Student: The target is the CoA-binding protein from Vulcanisaeta, possibly just one domain of it: MDPKLEVLFNPGTVALIGATLREGSVGAVITRTLLEKFKGEVYLVNPSYNELLGRKVYKSVLDVPGNVDLAIIVTPAPTVPRIMRECAMKGVRVAIIISGGFSETGGIWR

The starting nanobody, numbered sequentially along its chain, is: DVQLQASGGGSVQAGGSLRLSCVASQNIVEKNTMGWYRQVPGSQRERVALINGDIINYAGSVEGRFTISRDNAKNSIYLQMNNLKPEDSAVYYCRALRNNDYWGQGTQVTVSS

Folding the sequences together gives this model.
Amino acid sequence: MDPKLEVLFNPGTVALIGATLREGSVGAVITRTLLEKFKGEVYLVNPSYNELLGRKVYKSVLDVPGNVDLAIIVTPAPTVPRIMRECAMKGVRVAIIISGGFSETGGIWR
Amino acid sequence: DVQLQASGGGSVQAGGSLRLSCVASQNIVEKNTMGWYRQVPGSQRERVALINGDIINYAGSVEGRFTISRDNAKNSIYLQMNNLKPEDSAVYYCRALRNNDYWGQGTQVTVSS
């Protein structure tokens, strides 16, 4: 199997870039689902928070301790090119950009 | 194991300059993202600058004042800090990241007004 496909389906570590608990957002659904269901390490990334659900939140994927296998990006479209460069510098193996609701979540990335 | 040795900290008046150095014990600077973080007591470590090849990332608070560079032959990175402000006072840590995650012990920078 392609090593990138293996990481996509079986990541050991996941960074959620755009993590939030804001009601009605796609980011909140993904944040809760990962923390409840994913068995590996989850790192929450969002410059707007220091903590969510008792978990440390990092301002950038660059600040996360250790390696990141998969980054899930749920931030507004204008931020994505910079975030992809940060993921590249971090050595993130696979990145997924989740579409839908970008305009609705755009205000929280401050 | 890999060791990162940071040096060059000290005390300076606001507007002054300092140059930090970080030497790695093994040949890792060329192939990895390297850089600097800083921390004041009671706060999280804050990213300052990272370098990987020609790609450089600066925190907005230091862009235009700080310059990161590397010397692959000396297995070293540097941080030239100009126009220092009191809010730049912190312990500065060297980090290697991407394939490895190593931290130095830190060097104190104190900027007085």

Tutor: The structures and binding outcomes here are all computational predictions, and none has been measured by experiment.

Student: What does I55→M do in the binder's CDR2?

Tutor: It is expected to help. Isoleucine rests against target M89, while methionine reaches both A88 and M89 in the same helix. Binder N57 also picks up target L62. A longer, unbranched side chain probably spreads more easily over this nonpolar patch. This mutant becomes the incumbent, the design that further edits build on.

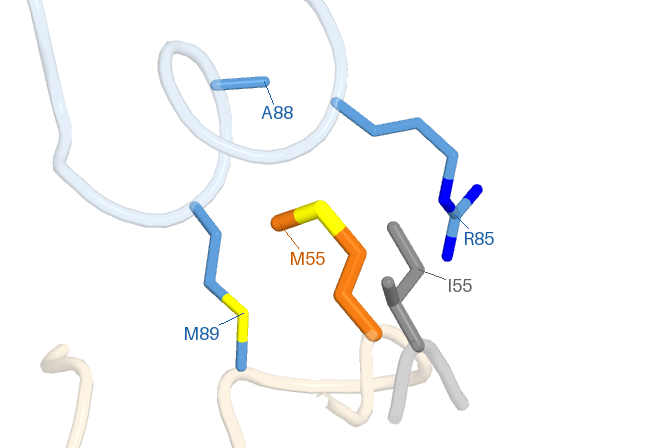
I55→M beside target R85, A88 and M89, with the old side chain gray, the new one orange and the target's residues blue. The close-ups each come from a single predicted structure, whose polar contacts are dashed; some don't hold up in repeat predictions, and the text doesn't count them.

Student: And T33→M, in CDR1?

Tutor: Predicted binding is improved. Threonine hydrogen-bonds to the backbone of target M89, and methionine trades that for nonpolar contact with L62 and M89. Elsewhere, binder R95 moves its backbone bonding from target L62 and V64 to D63, and binder Y37 loses its bond to L62. Binder L97 meets target P65, and binder R98 bonds backbone to backbone with target N67. Covering the hydrophobic pair may outweigh the lost bonds. The incumbent now carries M33 and M55.

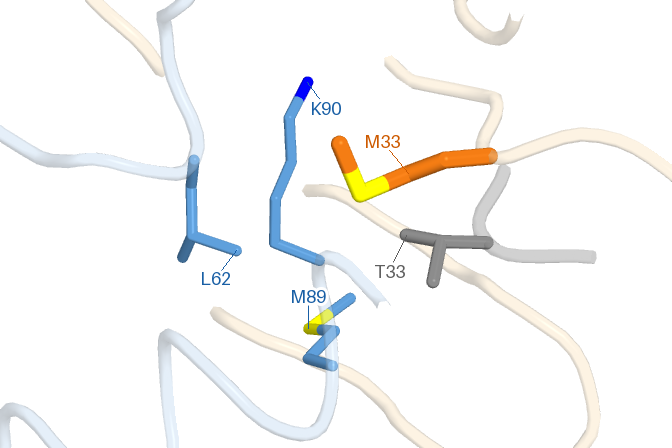
T33→M with target L62, M89 and K90.

Student: What about M33→W at that same position?

Tutor: It is predicted to be strongly deleterious. Methionine lies against target L62 and M89, but with tryptophan the binder has no reliably modeled placement. The rigid double ring may be too bulky, though there are no trustworthy contacts to confirm that. M33 stays.

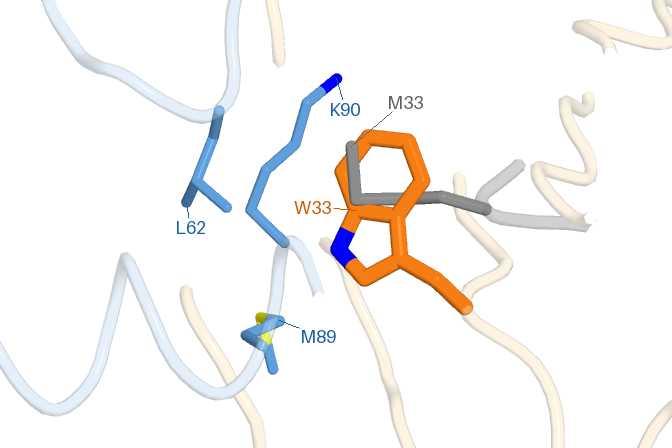
M33→W with target L62, M89 and K90.

Student: How does D101→F fare in CDR3?

Tutor: Predicted binding is greatly reduced. Aspartate sits against P65 in a target loop, whereas phenylalanine finds no lasting contact. Binder Y37 and R95 lose their bonds to target D63, and binder L97 leaves P65, although binder M55 regains a lapsed contact with target A88. A large hydrophobic group seems to unsettle this edge of the interface, so D101 is kept.

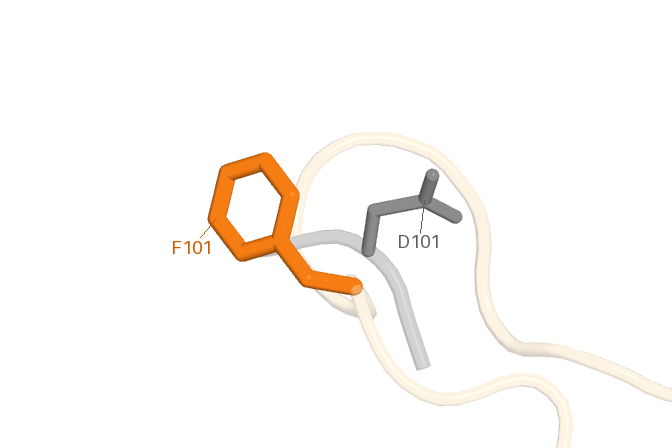
D101→F, with the old binder laid onto the new pose and no target residue near enough to draw.

Student: What happens with R95→V, also in CDR3?

Tutor: This edit is expected to hurt. Arginine donates a hydrogen bond to the backbone of target D63, which valine's short, nonpolar side chain cannot do. Binder L97 and D101 also let go of target P65, and binder R98 of target N67, while binder M55 gains target A88. Arginine may hold CDR3 against the target loop. The incumbent stands.

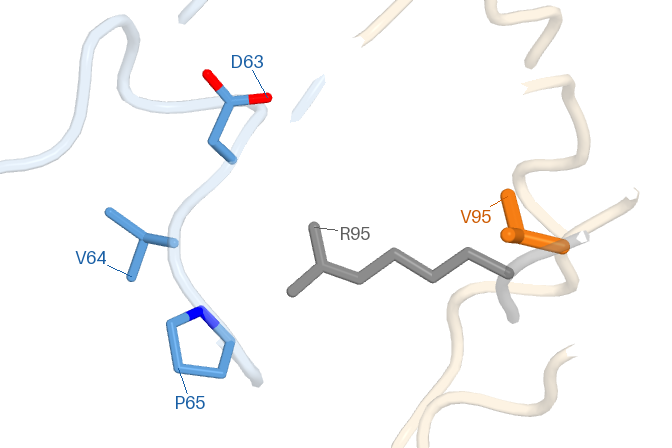
R95→V with target D63, V64 and P65.

Student: How does M33→V compare with the incumbent?

Tutor: Predicted binding is reduced. Where methionine covers target L62 and M89, valine only grazes M89, and binder L97 loses target P65. Being hydrophobic is apparently not enough here without the length to reach both residues. Methionine remains.

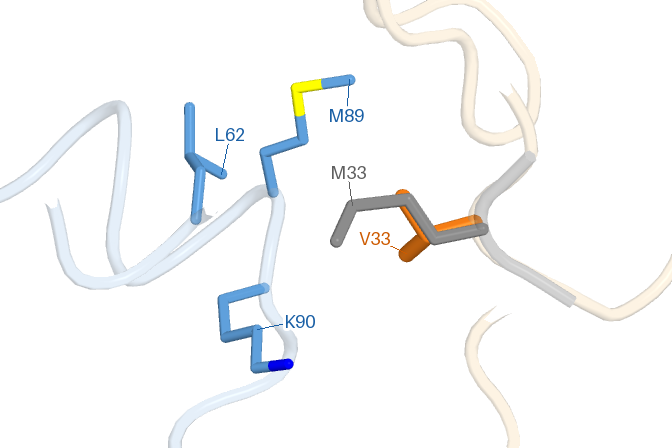
M33→V with target L62, M89 and K90.

Student: What does N52→W do in CDR2?

Tutor: It is predicted to be deleterious. Asparagine both touches target M89 and hydrogen-bonds to its backbone. Tryptophan keeps the touch without the bond, and binder L97 slips off target P65. The small amide probably suits this spot because it can do both jobs, so N52 stays.

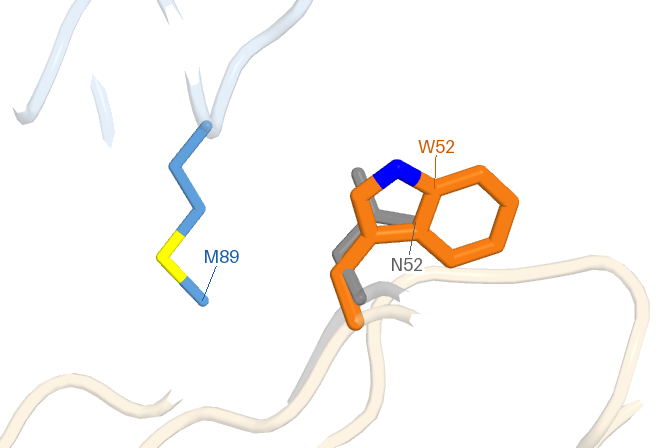
N52→W with target M89.

Student: And R95→S?

Tutor: It is expected to hurt badly. Arginine's bond to the backbone of target D63 disappears, and serine makes no stable contact. Binder Y37, L97 and R98 lose target D63, P65 and N67 respectively, though binder M55 gains target A88. Serine can donate a hydrogen bond, but presumably cannot reach far enough. The incumbent keeps R95.

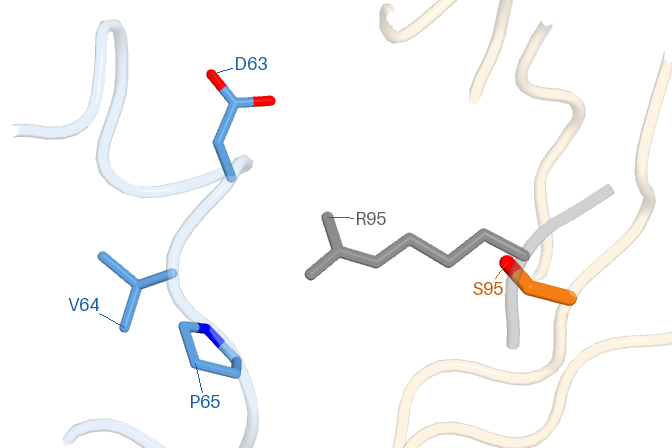
R95→S with target D63, V64 and P65.

Student: What is the prediction for D101→L?

Tutor: The edit is predicted to be strongly deleterious. Leucine fails to keep aspartate's contact with target P65. Binder M55 gains target A88, but binder R95, L97 and R98 come away from target D63, P65 and N67. Leucine is much closer to aspartate in size than phenylalanine is, so lost polarity or charge may matter more than bulk. D101 remains.

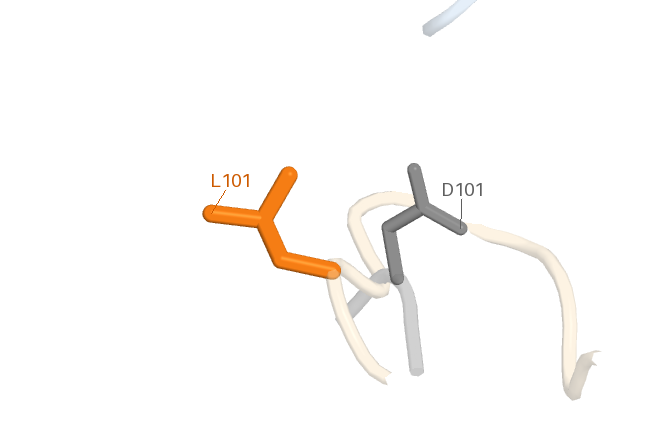
D101→L, with the old binder laid onto the new pose and no target residue within drawing range.

Student: What about its CDR3 neighbor, N100→R?

Tutor: Predicted binding is improved. Asparagine has no persistent contact, and arginine merely brushes target P65. Binder R95 switches from the backbone of target D63 back to that of L62 and V64, and binder M55 gains target A88. Binder L97 and R98 give up target P65 and N67. The benefit may come from CDR3 settling differently, since arginine's own contact explains little. R100 joins M33 and M55 in the incumbent.

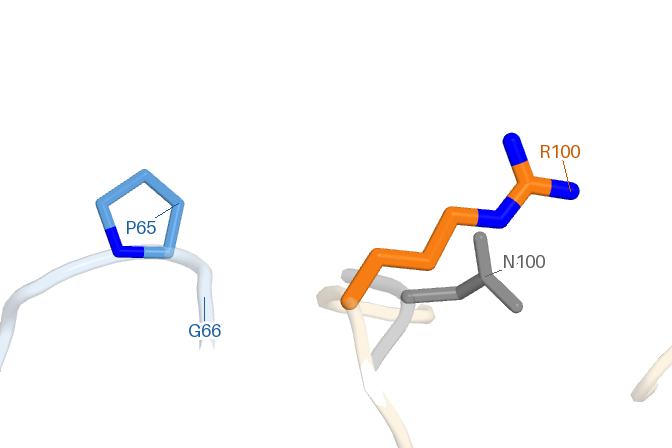
N100→R with target P65 and G66.

Student: How does M55→L fare?

Tutor: It is predicted to be neutral. Leucine lies against target A88 and M89 just as methionine does, and binder Y37 adds a bond to the backbone of target L62. Either side chain seems able to cover this patch. With no clear gain, the incumbent keeps M55.

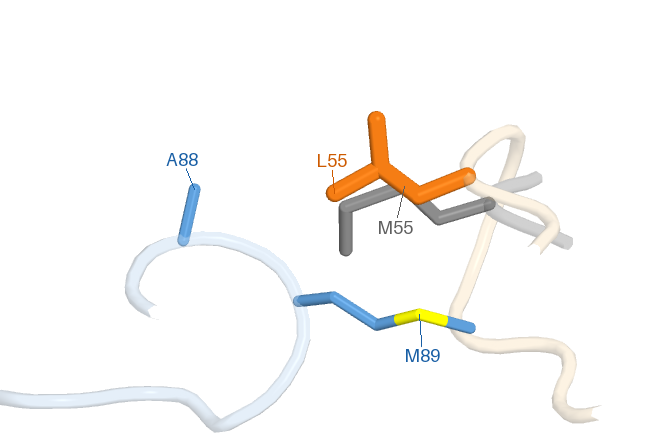
M55→L with target A88 and M89.

Student: And N57→R, nearby in CDR2?

Tutor: That is expected to hurt. Asparagine nestles against target L62 and M89, while arginine leaves both to rest on target E86. Despite the opposite charges, no salt bridge appears. Giving up the hydrophobic pair probably costs more than the new contact returns, and N57 stays.

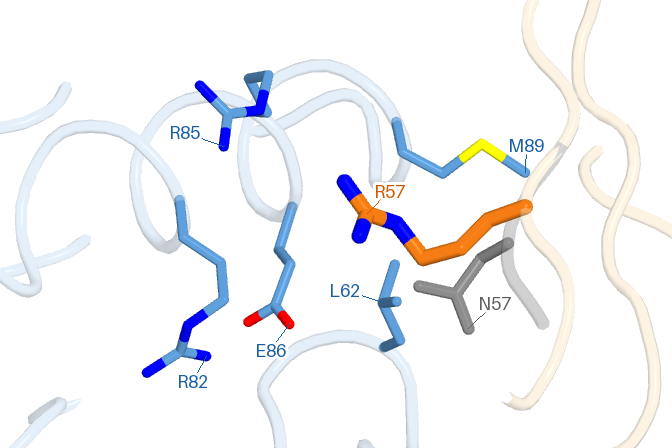
N57→R with target L62, R82, R85, E86 and M89.

Student: What does L50→W do in the same CDR?

Tutor: Predicted binding is sharply reduced. Leucine contacts target L62, and tryptophan contacts both L62 and M89. Binder Y37 gains a bond to the backbone of L62, and binder L97 and R98 meet target N67. These added contacts do not explain the drop, though the large ring might crowd the interface. L50 is retained.

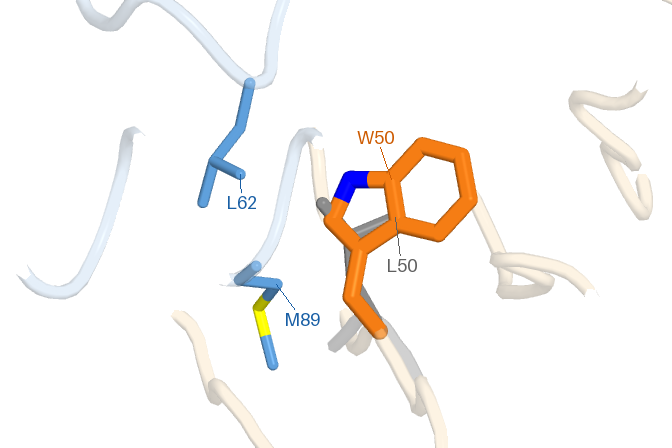
L50→W with target L62 and M89.

Student: What happens with R95→K?

Tutor: It is predicted to be deleterious. Arginine bonds to the backbone of target L62 and V64, despite the nearby positive charge of target K90. Lysine keeps that unfavorable pairing and loses the bonds. Binder residues 97 to 99 gain contacts with target N67, but binder Y37 loses target D63, and binder N52 and N57 lose target M89. Together with valine and serine, this suggests that the position needs arginine's long reach and branched hydrogen-bonding tip. R95 stays.

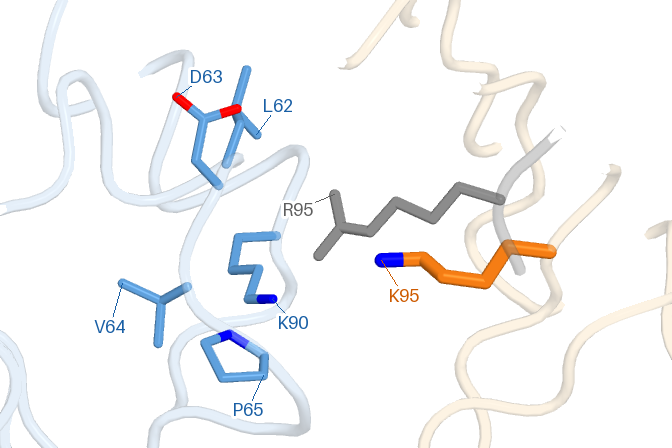
R95→K with target L62, D63, V64, P65 and K90.

Student: How about D101→P?

Tutor: Predicted binding is reduced. In the incumbent, D101 touches target P65 and bonds with it backbone to backbone. Proline, which has no backbone NH to donate, keeps only the touch. Binder L97 gains P65, while binder R95 moves away from target K90 and loses its bonds to L62 and V64. All the replacements tried here are nonpolar and loosen R95's hold, so aspartate may help position it. D101 is kept.

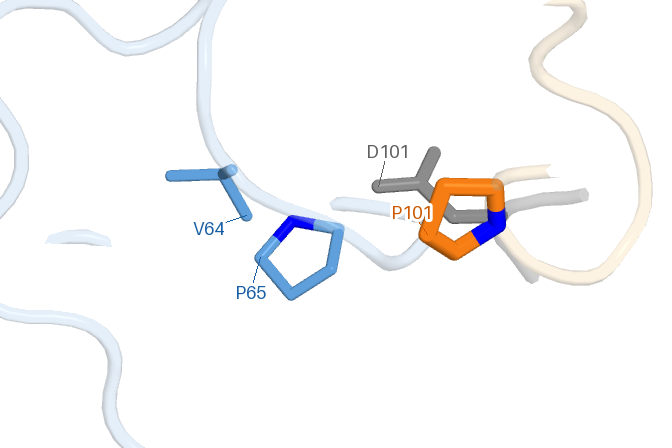
D101→P with target V64 and P65.

Student: What does the reversion M33→T do in this incumbent?

Tutor: It is expected to hurt a great deal. Methionine now only skims target L62, M89 and K90. Threonine touches M89 and restores the bond to its backbone, and binder R47 gains a contact with target D63. The contacts alone do not account for the loss, but it agrees with the earlier preference for methionine, which stays.

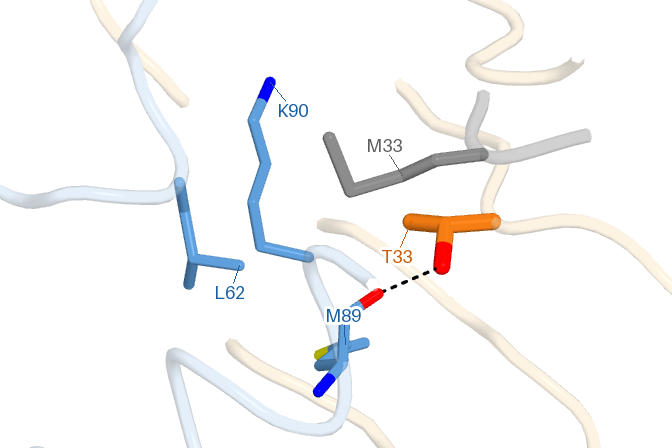
M33→T with target L62, M89 and K90.

Student: And L97→R, in CDR3?

Tutor: This edit is predicted to be strongly deleterious. Leucine lies against target G66 and K90, whereas arginine leaves them and hydrogen-bonds to target N67. Binder Y37 loses target D63, and binder R95 loses the backbone of target L62 and V64. Another positive charge may be unwelcome near K90, disturbing the neighboring bonds. The incumbent keeps L97.

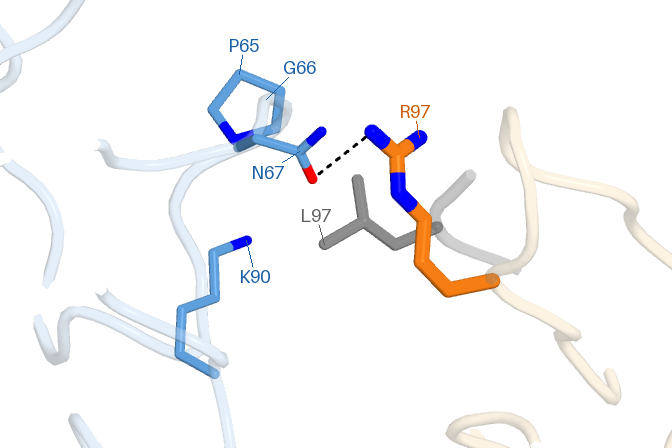
L97→R with target P65, G66, N67 and K90.

Student: Which design is best overall?

Tutor: The mutant carrying I55→M, T33→M and N100→R. Its predicted binding is greatly improved over the start, and its interface is modeled with confidence. Its sequence is: DVQLQASGGGSVQAGGSLRLSCVASQNIVEKNMMGWYRQVPGSQRERVALINGDMINYAGSVEGRFTISRDNAKNSIYLQMNNLKPEDSAVYYCRALRNRDYWGQGTQVTVSS

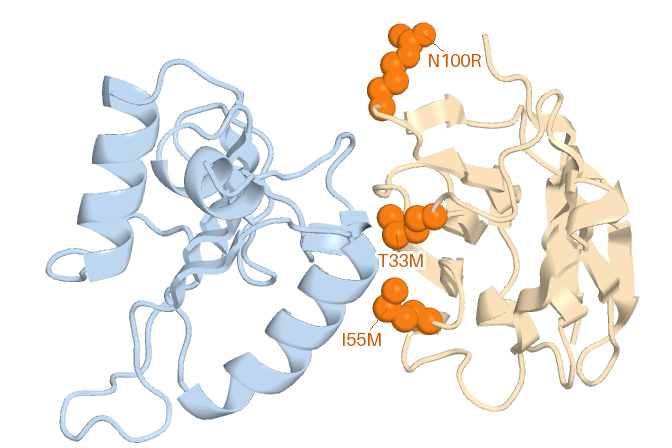
The whole final complex, with the target pale blue, the binder pale orange and the side chains that differ from the start as orange spheres.

Student: What does this target want from a binder?

Tutor: The predictions favor covering target L62, A88 and M89 with medium-sized nonpolar side chains: methionine at binder position 33, leucine at 50, and methionine or leucine at 55. Alongside them, binder N52 bonds to the backbone of M89, and binder N57 rests against L62 and M89.

They also favor keeping the polar anchors. Binder framework residues Y37 and R47, neither of them varied here, hold target D63 through a hydrogen bond and a salt bridge. In CDR3, R95 bonds to the backbone of target L62 and V64, D101 meets target P65, and N99 bonds to target N67. Leucine suits position 97, beside target G66 and K90, and arginine is favored at 100, perhaps indirectly.

In the binder, the predictions argue against tryptophan at 33, 50 or 52, short side chains at 33, arginine at 57 or 97, nonpolar residues at 101, and replacing R95, even with lysine.